Designing a minibinder for an ArsR/SmtB family transcription factor

How can a small protein cover an oily patch while satisfying the arginines, lysines and exposed backbone around it? That is the problem posed by this site on an ArsR/SmtB family transcription factor from Micrococcaceae. All structures and outcomes here come from a model and are plausible but unverified by experiment.

Target sequence: MVSPIRIVQTWPQEVDMALSAFGNPARLEVLCFLHDHGPSYFGNILEGVGSSPSSLARTLKFLEQDLGVITGDVPLGERKGRAPRYSLNEDKVRKAINGLRTRLLD

Starting binder: MEEYEEMKKLFIKMVEEEYGIDDLSSEEKAAIYEIFKEFIEEDEDFDEDLLWVLVNWVAERIKERRKEQQ

Backbone model:
């Protein structure tokens, strides 16, 4: 059922973000796609990644709403008939990368 | 189940009404149902914003395929 979980000290927020965003192949694949192609609609991302439509939708929700590492250009709650383009939030990604760098190297 | 069937009908209506798509074929409905079924089976909270992402995409794809068919 659930993978064994080691009891671990609380990570700094930026390290937690990096683990959540980069430590999952499907999530990382989406982030890389957006880096490579720029702002993209759901259908464009779907063609470029190996996820099903439902899985991709959940991944985008998590990356946007929980982590904030991507941003849709239509506000939440206003997306009836208005498909957003998703963009990488470079500031948030840099903070996550810097968190890892600091924890591991500094 | 009556609730499940009503939700499927609602999903179809959202595609039809929001995008002005008439006369969905059996094949188009089947594709919509598969996406809806997969979404429901994941047991996540029903999230309206997530649902609209899927509905928007499905509707755009149907319009594109119909345009390509002449």
């Amino acid at each position: 059922m659930v993978s064994p979980i080691r009891i671990v000290q609380t990570w700094p927020q930026e390290v937690d973000m990096a683990l959540s965003a980069f430590g999952n192949p499907a999530r990382l694949e989406v982030l890389c796609f957006l880096h490579d192609h720029g702002p993209s609609y759901f259908g464009n991302i779907l063609e470029g990644v190996g996820s099903s439509p439902s899985s991709l939708a959940r991944t985008l929700k998590f990356l946007e709403q929980d982590l904030g590492v991507i941003t849709g250009d239509v506000p939440l709650g206003e997306r009836k008939g208005r498909a957003p383009r998703y963009s990488l939030n470079e500031d948030k990604v840099r903070k996550a990368i810097n968190g890892l760098r600091t924890r591991l190297l500094d | 189940m009556e609730e499940y069937e009503e939700m499927k009908k609602l999903f179809i209506k959202m595609v039809e009404e929001e995008y002005g798509i008439d006369d969905l074929s059996s094949e188009e409905k089947a594709a919509i149902y598969e996406i809806f079924k997969e979404f429901i089976e994941e047991d996540e909270d029903f999230d309206e914003d997530l649902l609209w992402v899927l509905v928007n995409w499905v509707a755009e794809r149907i319009k594109e395929r119909r345009k390509e068919q002449q």

Each variant is compared with the template, the best design so far. Mutations are always in the 70-residue binder.

Q: What does L to Q at position 50 do? This leucine, in the third helix, lies against the target's A57 and R58.

A: The variant is predicted to bind more tightly and becomes the template. Q50 rests against the target's K61 and hydrogen-bonds to its Y86, suggesting that a polar tip suits these surroundings.

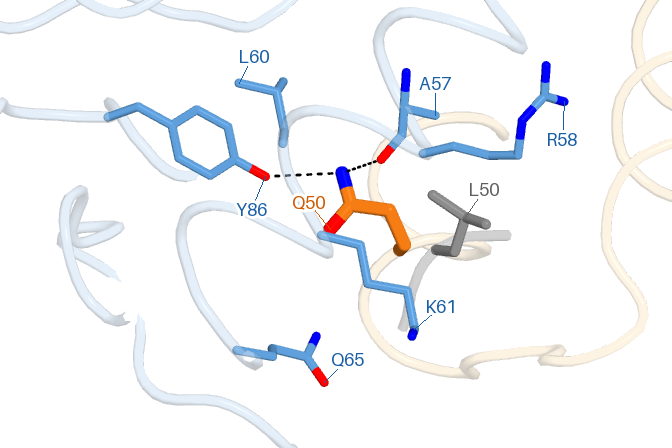
L to Q at position 50, with the old side chain gray, the new one orange, and target residues including A57, R58, K61 and Y86 blue. In every panel, a dashed line is a polar contact in that particular model; only those that persist from model to model count as bonds in the text.

Q: What about E to Q at position 42, D to G at 43 and L to F at 54? Both acids contact the target's R58, the glutamate through a salt bridge, while the leucine touches its F42 and P53.

A: The result is a predicted loss. The model cannot place this binder reliably. Removing negative charge beside R58 is one possible cause, and crowding by phenylalanine another.

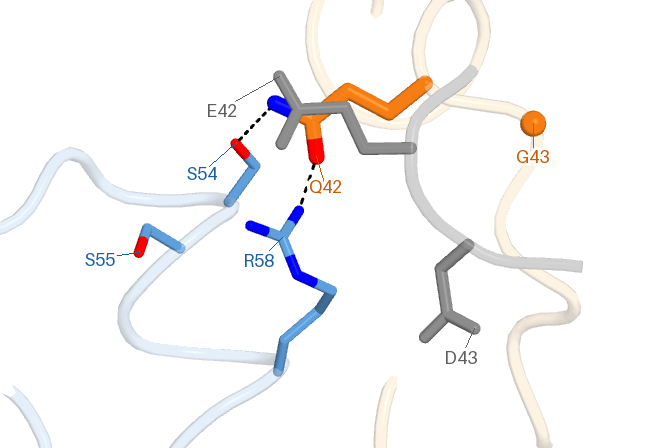
E to Q at position 42 and D to G at 43, with target S54, S55 and R58.

Q: Suppose we make E to M at position 42, Q to H at 50 and V to A at 53? The old residues meet the target's R58, its K61 and Y86, and its F42 and P84, respectively.

A: This combination is predicted to diminish binding. No dependable arrangement emerges, but methionine cannot form the salt bridge and alanine offers less hydrophobic surface, so either may contribute.

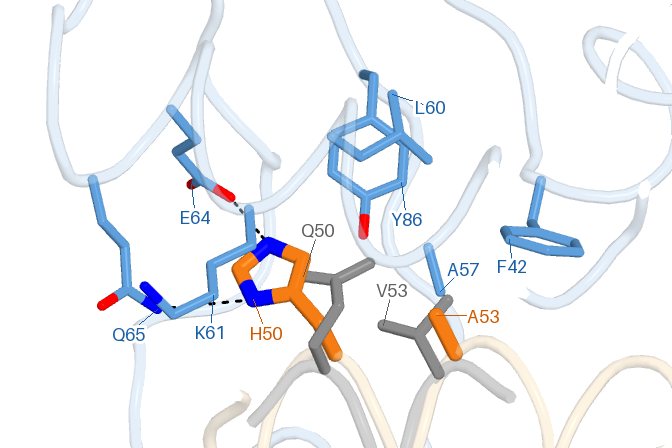
Q to H at position 50 and V to A at 53, with target residues including F42, K61 and Y86.

Q: What follows from D to A at position 47? This loop aspartate lies against the target's K61 and hydrogen-bonds to its Q65.

A: The variant is predicted to bind more weakly, and its placement becomes uncertain. As the only mutation, it shows that the aspartate matters, probably by complementing the nearby lysine or steadying the binder's loop.

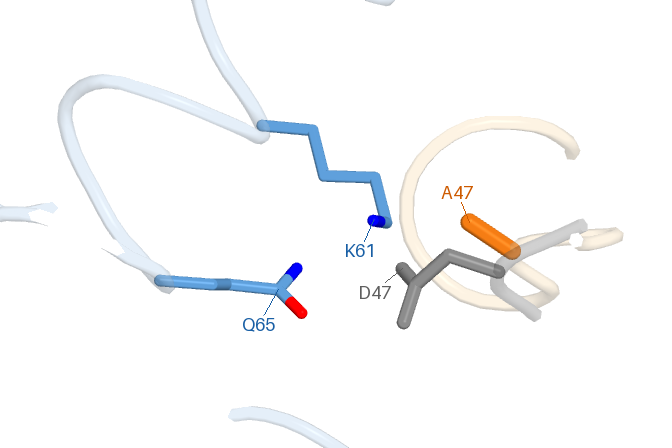
D to A at position 47, with target K61 and Q65.

Q: How do E to D at position 38, Q to R at 50 and L to T at 54 fare? E38 sits by the target's S52 and S54, Q50 by its K61 and Y86, and L54 on its F42 and P53.

A: They bring a predicted loss, with no trustworthy model of the complex. Arginine might be repelled by the target's R58 and K61, while threonine covers less of the oily patch.

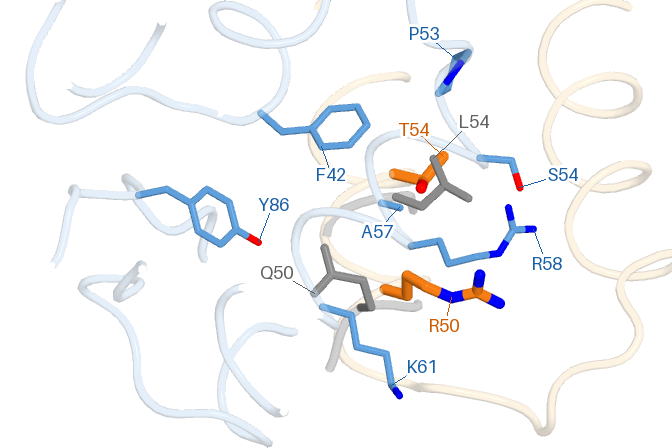
Q to R at position 50 and L to T at 54, with target residues including F42, P53, R58 and K61.

Q: And D to V at position 49, W to E at 52 and V to L at 53? In these third-helix positions, D49 touches the target's L76 and G77 backbone, W52 its R79 and K80, and V53 its F42 and P84.

A: Together they are predicted to diminish binding. The binder finds no convincing position, so contacts cannot tell us which mutation is responsible.

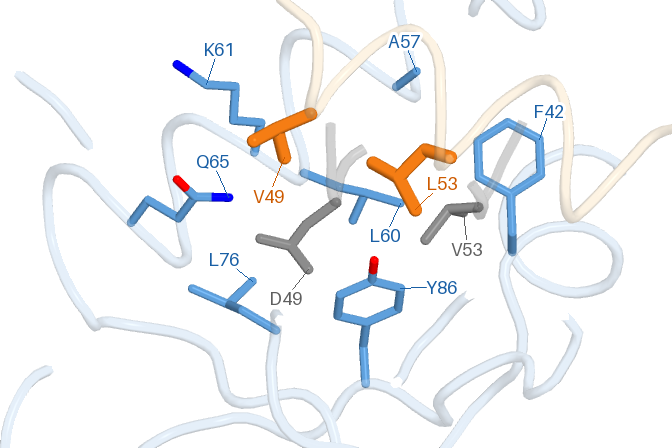
V to L at position 53 and D to V at 49, with target residues including F42, A57 and L76.

Q: What happens with E to H at position 18, D to N at 49 and V to T at 53? First-helix E18 pairs with the target's K80, D49 contacts its L76 and G77, and V53 its F42 and P84.

A: Predicted binding is essentially unchanged, and the template stays. H18 trades the salt bridge for hydrogen bonds to the target's K80 and G81 backbone. N49 keeps the aspartate's contacts and T53 still reaches target F42, perhaps because both preserve the old shapes.

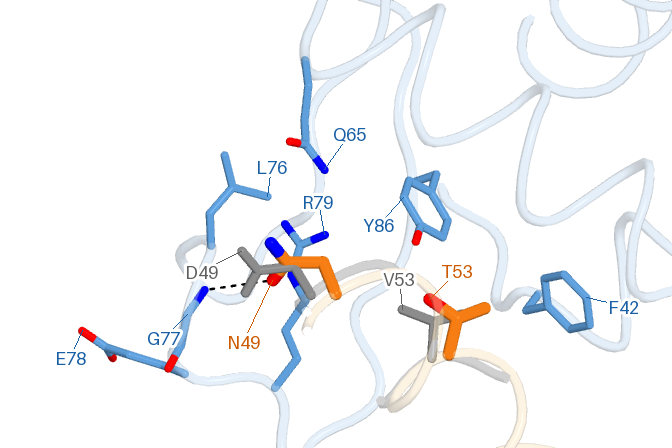
D to N at position 49 and V to T at 53, with target residues including F42, L76 and G77.

Q: What of Y to V at position 19, D to N at 47 and L to F at 54? Y19 hydrogen-bonds to the target's G81 backbone, D47 meets its K61 and Q65, and L54 its F42 and P53.

A: The variant is predicted to bind more weakly. Its position on the target is unresolved. Losing the charge at 47 would fit the alanine result, though the other mutations could also contribute.

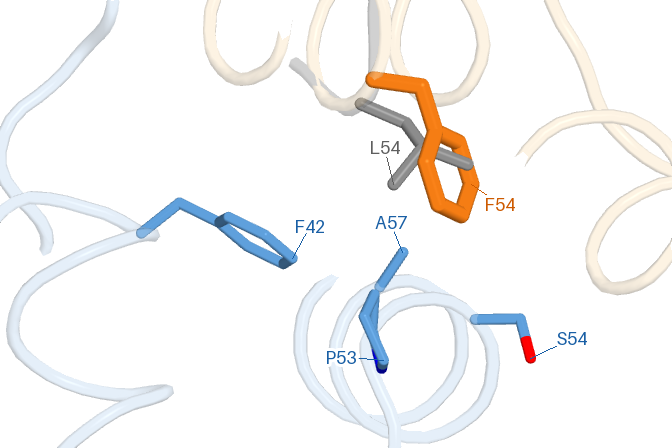
L to F at position 54, with target F42, P53, S54 and A57.

Q: What comes of Q to E at position 50, W to I at 52 and V to I at 53? Q50 contacts the target's K61 and Y86, W52 its R79 and K80, and V53 its F42 and P84.

A: The predicted gain is large, and this becomes the template. E50 lies against the target's R58 and K61, forming a salt bridge with R58. I52 keeps the tryptophan's partners, and I53 touches the target's F42, A57 and K61. Better charge pairing and fuller packing are likely reasons, though no mutation can take sole credit.

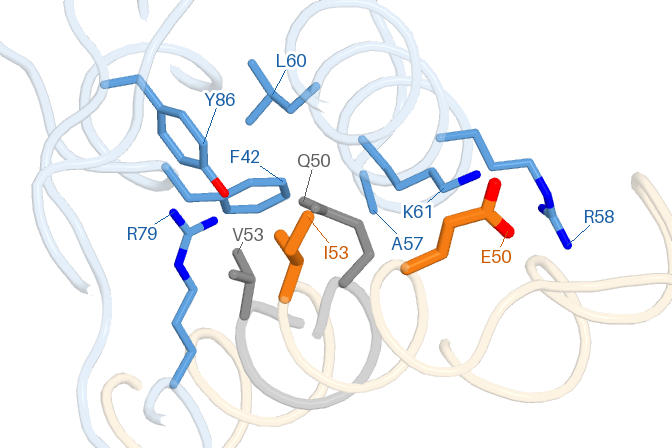
Q to E at position 50 and V to I at 53, with target residues including F42, A57, R58 and K61.

Q: How about E to G at position 38, E to D at 44 and I to L at 52? E38 rests on the target's S54, E44 has no lasting partner, and I52 lies along the target's R79 and K80.

A: A predicted loss follows. L52 keeps the same partners and D44 remains free, but G38 hardly reaches target S54. Glycine may also loosen the second helix.

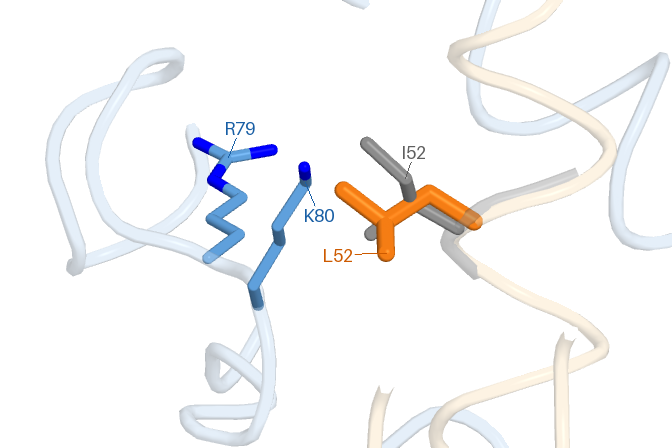
I to L at position 52, with target R79 and K80.

Q: What does E to Q at position 18 do? In this template, the glutamate only grazes the target's K80.

A: It makes no appreciable difference to predicted binding and is not kept. Q18 settles against that lysine, so a negative charge seems optional here.

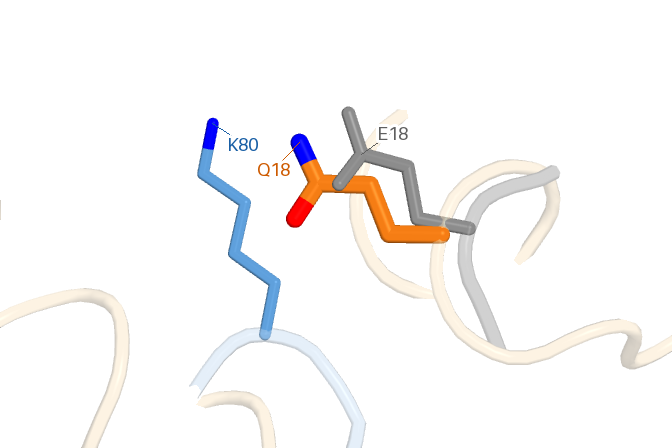
E to Q at position 18, with target K80.

Q: Consider F to L at position 39, E to Q at 42 and E to F at 50: what results? Second-helix F39 lies on the target's S54 and R58, E42 hydrogen-bonds to its S55, and both glutamates form salt bridges with its R58.

A: The variant is predicted to bind much more weakly. L39 and Q42 only brush the target, while F50 lies on its S54, A57 and R58. Hydrophobic contact apparently cannot make up for the lost charge pairs and packing.

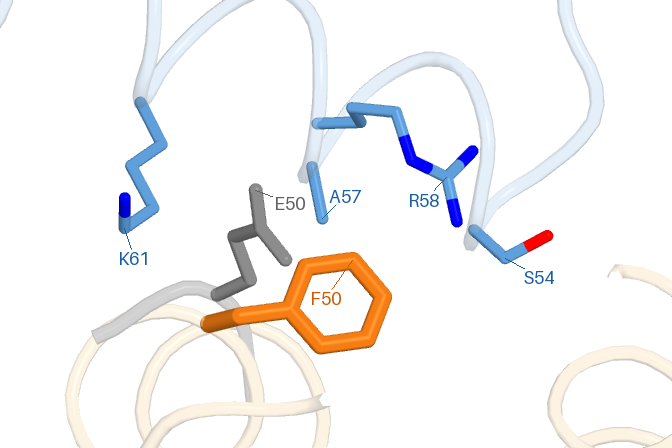
E to F at position 50, with target S54, A57, R58 and K61.

Q: What about Y to D at position 19, F to R at 39 and E to L at 50? Y19 contacts the target's K80 and G81, F39 its S54 and R58, and E50 its R58 and K61.

A: These are predicted to diminish binding sharply. D19 and R39 lose steady contact, and L50 touches the target's A57, R58 and K61 without a salt bridge. An arginine introduced near target R58 may add repulsion.

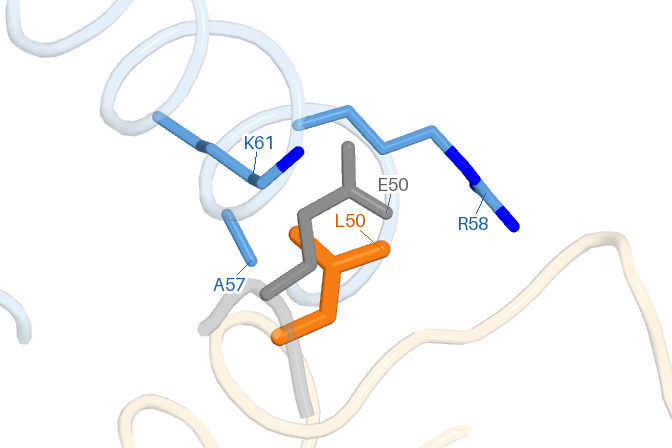
E to L at position 50, with target A57, R58 and K61.

Q: How do E to D at position 38, F to L at 39 and I to W at 52 compare? E38 touches the target's S54, F39 its S54 and R58, and I52 its R79 and K80.

A: The outcome is a predicted loss. D38 scarcely meets the target, L39 retains only its S54, and W52 only its K80. With the binder's E50 intact, this hints that phenylalanine at 39 has value of its own, although it is not tested alone.

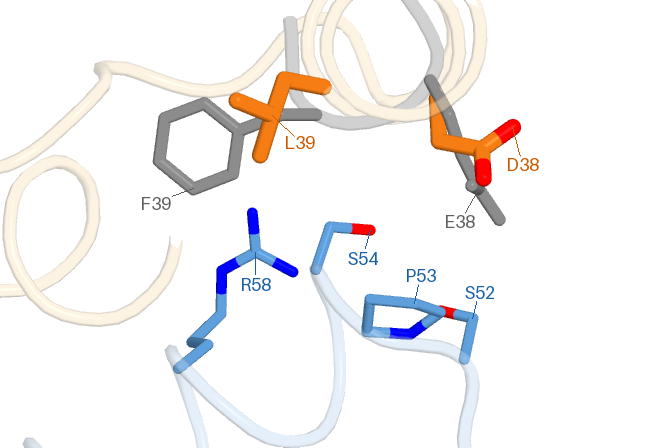
F to L at position 39 and E to D at 38, with target residues including S54 and R58.

Q: What happens with E to T at position 2, Y to I at 19 and A to E at 31? Only Y19 has steady target contacts, touching K80 and G81 and hydrogen-bonding to the G81 backbone.

A: The trio is predicted to boost binding and becomes the template. None of the new residues holds a steady contact, although the binder's E18 now hydrogen-bonds to the target's G81 backbone. The contacts do not readily explain the gain.

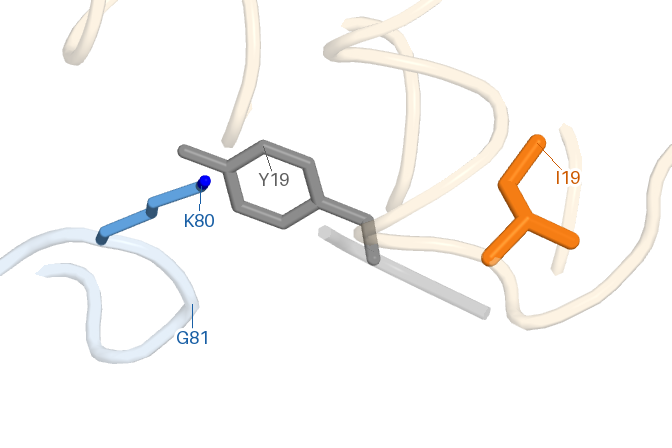
Y to I at position 19, with target K80 and G81.

Q: And D to I at position 43, F to V at 46 and E to A at 68? In the loop, D43 makes a backbone hydrogen bond with the target's R58 and F46 skims that arginine, while E68 has no regular partner.

A: This variant is predicted to bind more weakly. I43 only grazes target R58, V46 and A68 make no lasting contact, and the binder's F39 also loses the arginine. The mutations may disturb the loop that cradles it.

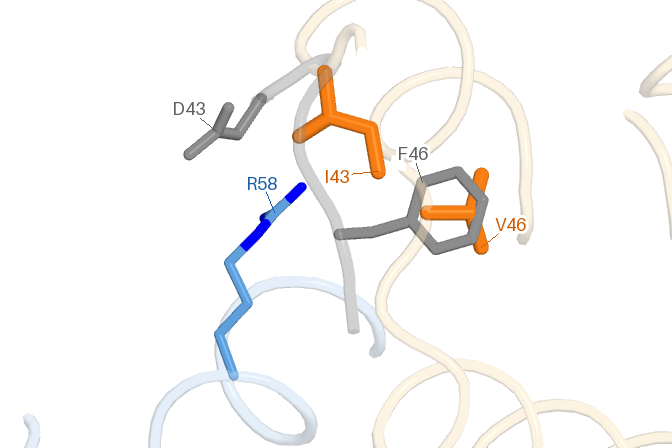
D to I at position 43 and F to V at 46, with target R58.

The best design is the last template, carrying T2, I19, E31, E50, I52 and I53. It is predicted to bind far more tightly than the starting binder, with a confidently modelled interface.

Final binder: MTEYEEMKKLFIKMVEEEIGIDDLSSEEKAEIYEIFKEFIEEDEDFDEDELIILVNWVAERIKERRKEQQ

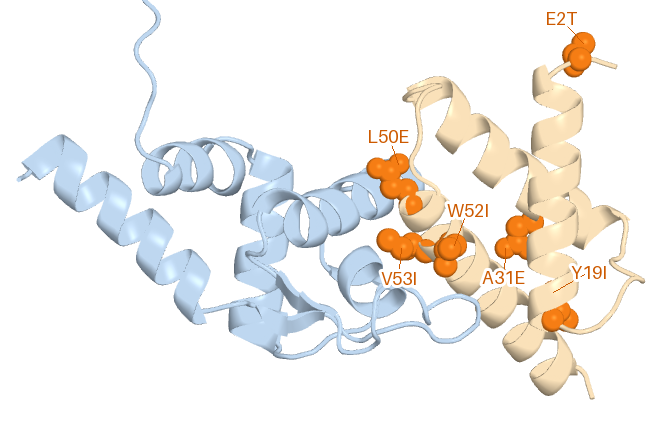
The whole final complex, with the target pale blue, the binder pale orange and side chains that differ from the start as orange spheres.

What does this target want from a binder? The predictions favor acids around its R58 and K61: glutamate at binder positions 42 and 50 and aspartate at 47. The binder's F39 and D43 help enclose that arginine. Beside them, the binder's I53, L54 and W57 cover the target's patch of F42, L46, P53 and A57. The binder's I52 and N56 hold the target's loop from R79 to G81, though N56 and W57 are never varied. Binder position 18 tolerates other polar side chains, and 19 need not touch the target.

The predictions disfavor removing the acids at binder positions 42, 43, 47 and 50, putting hydrophobic or positive side chains at 50, shortening E38, or replacing F39 or L54. Most of these warnings come from combined mutations, so the evidence for a single residue is most direct for the aspartate at 47.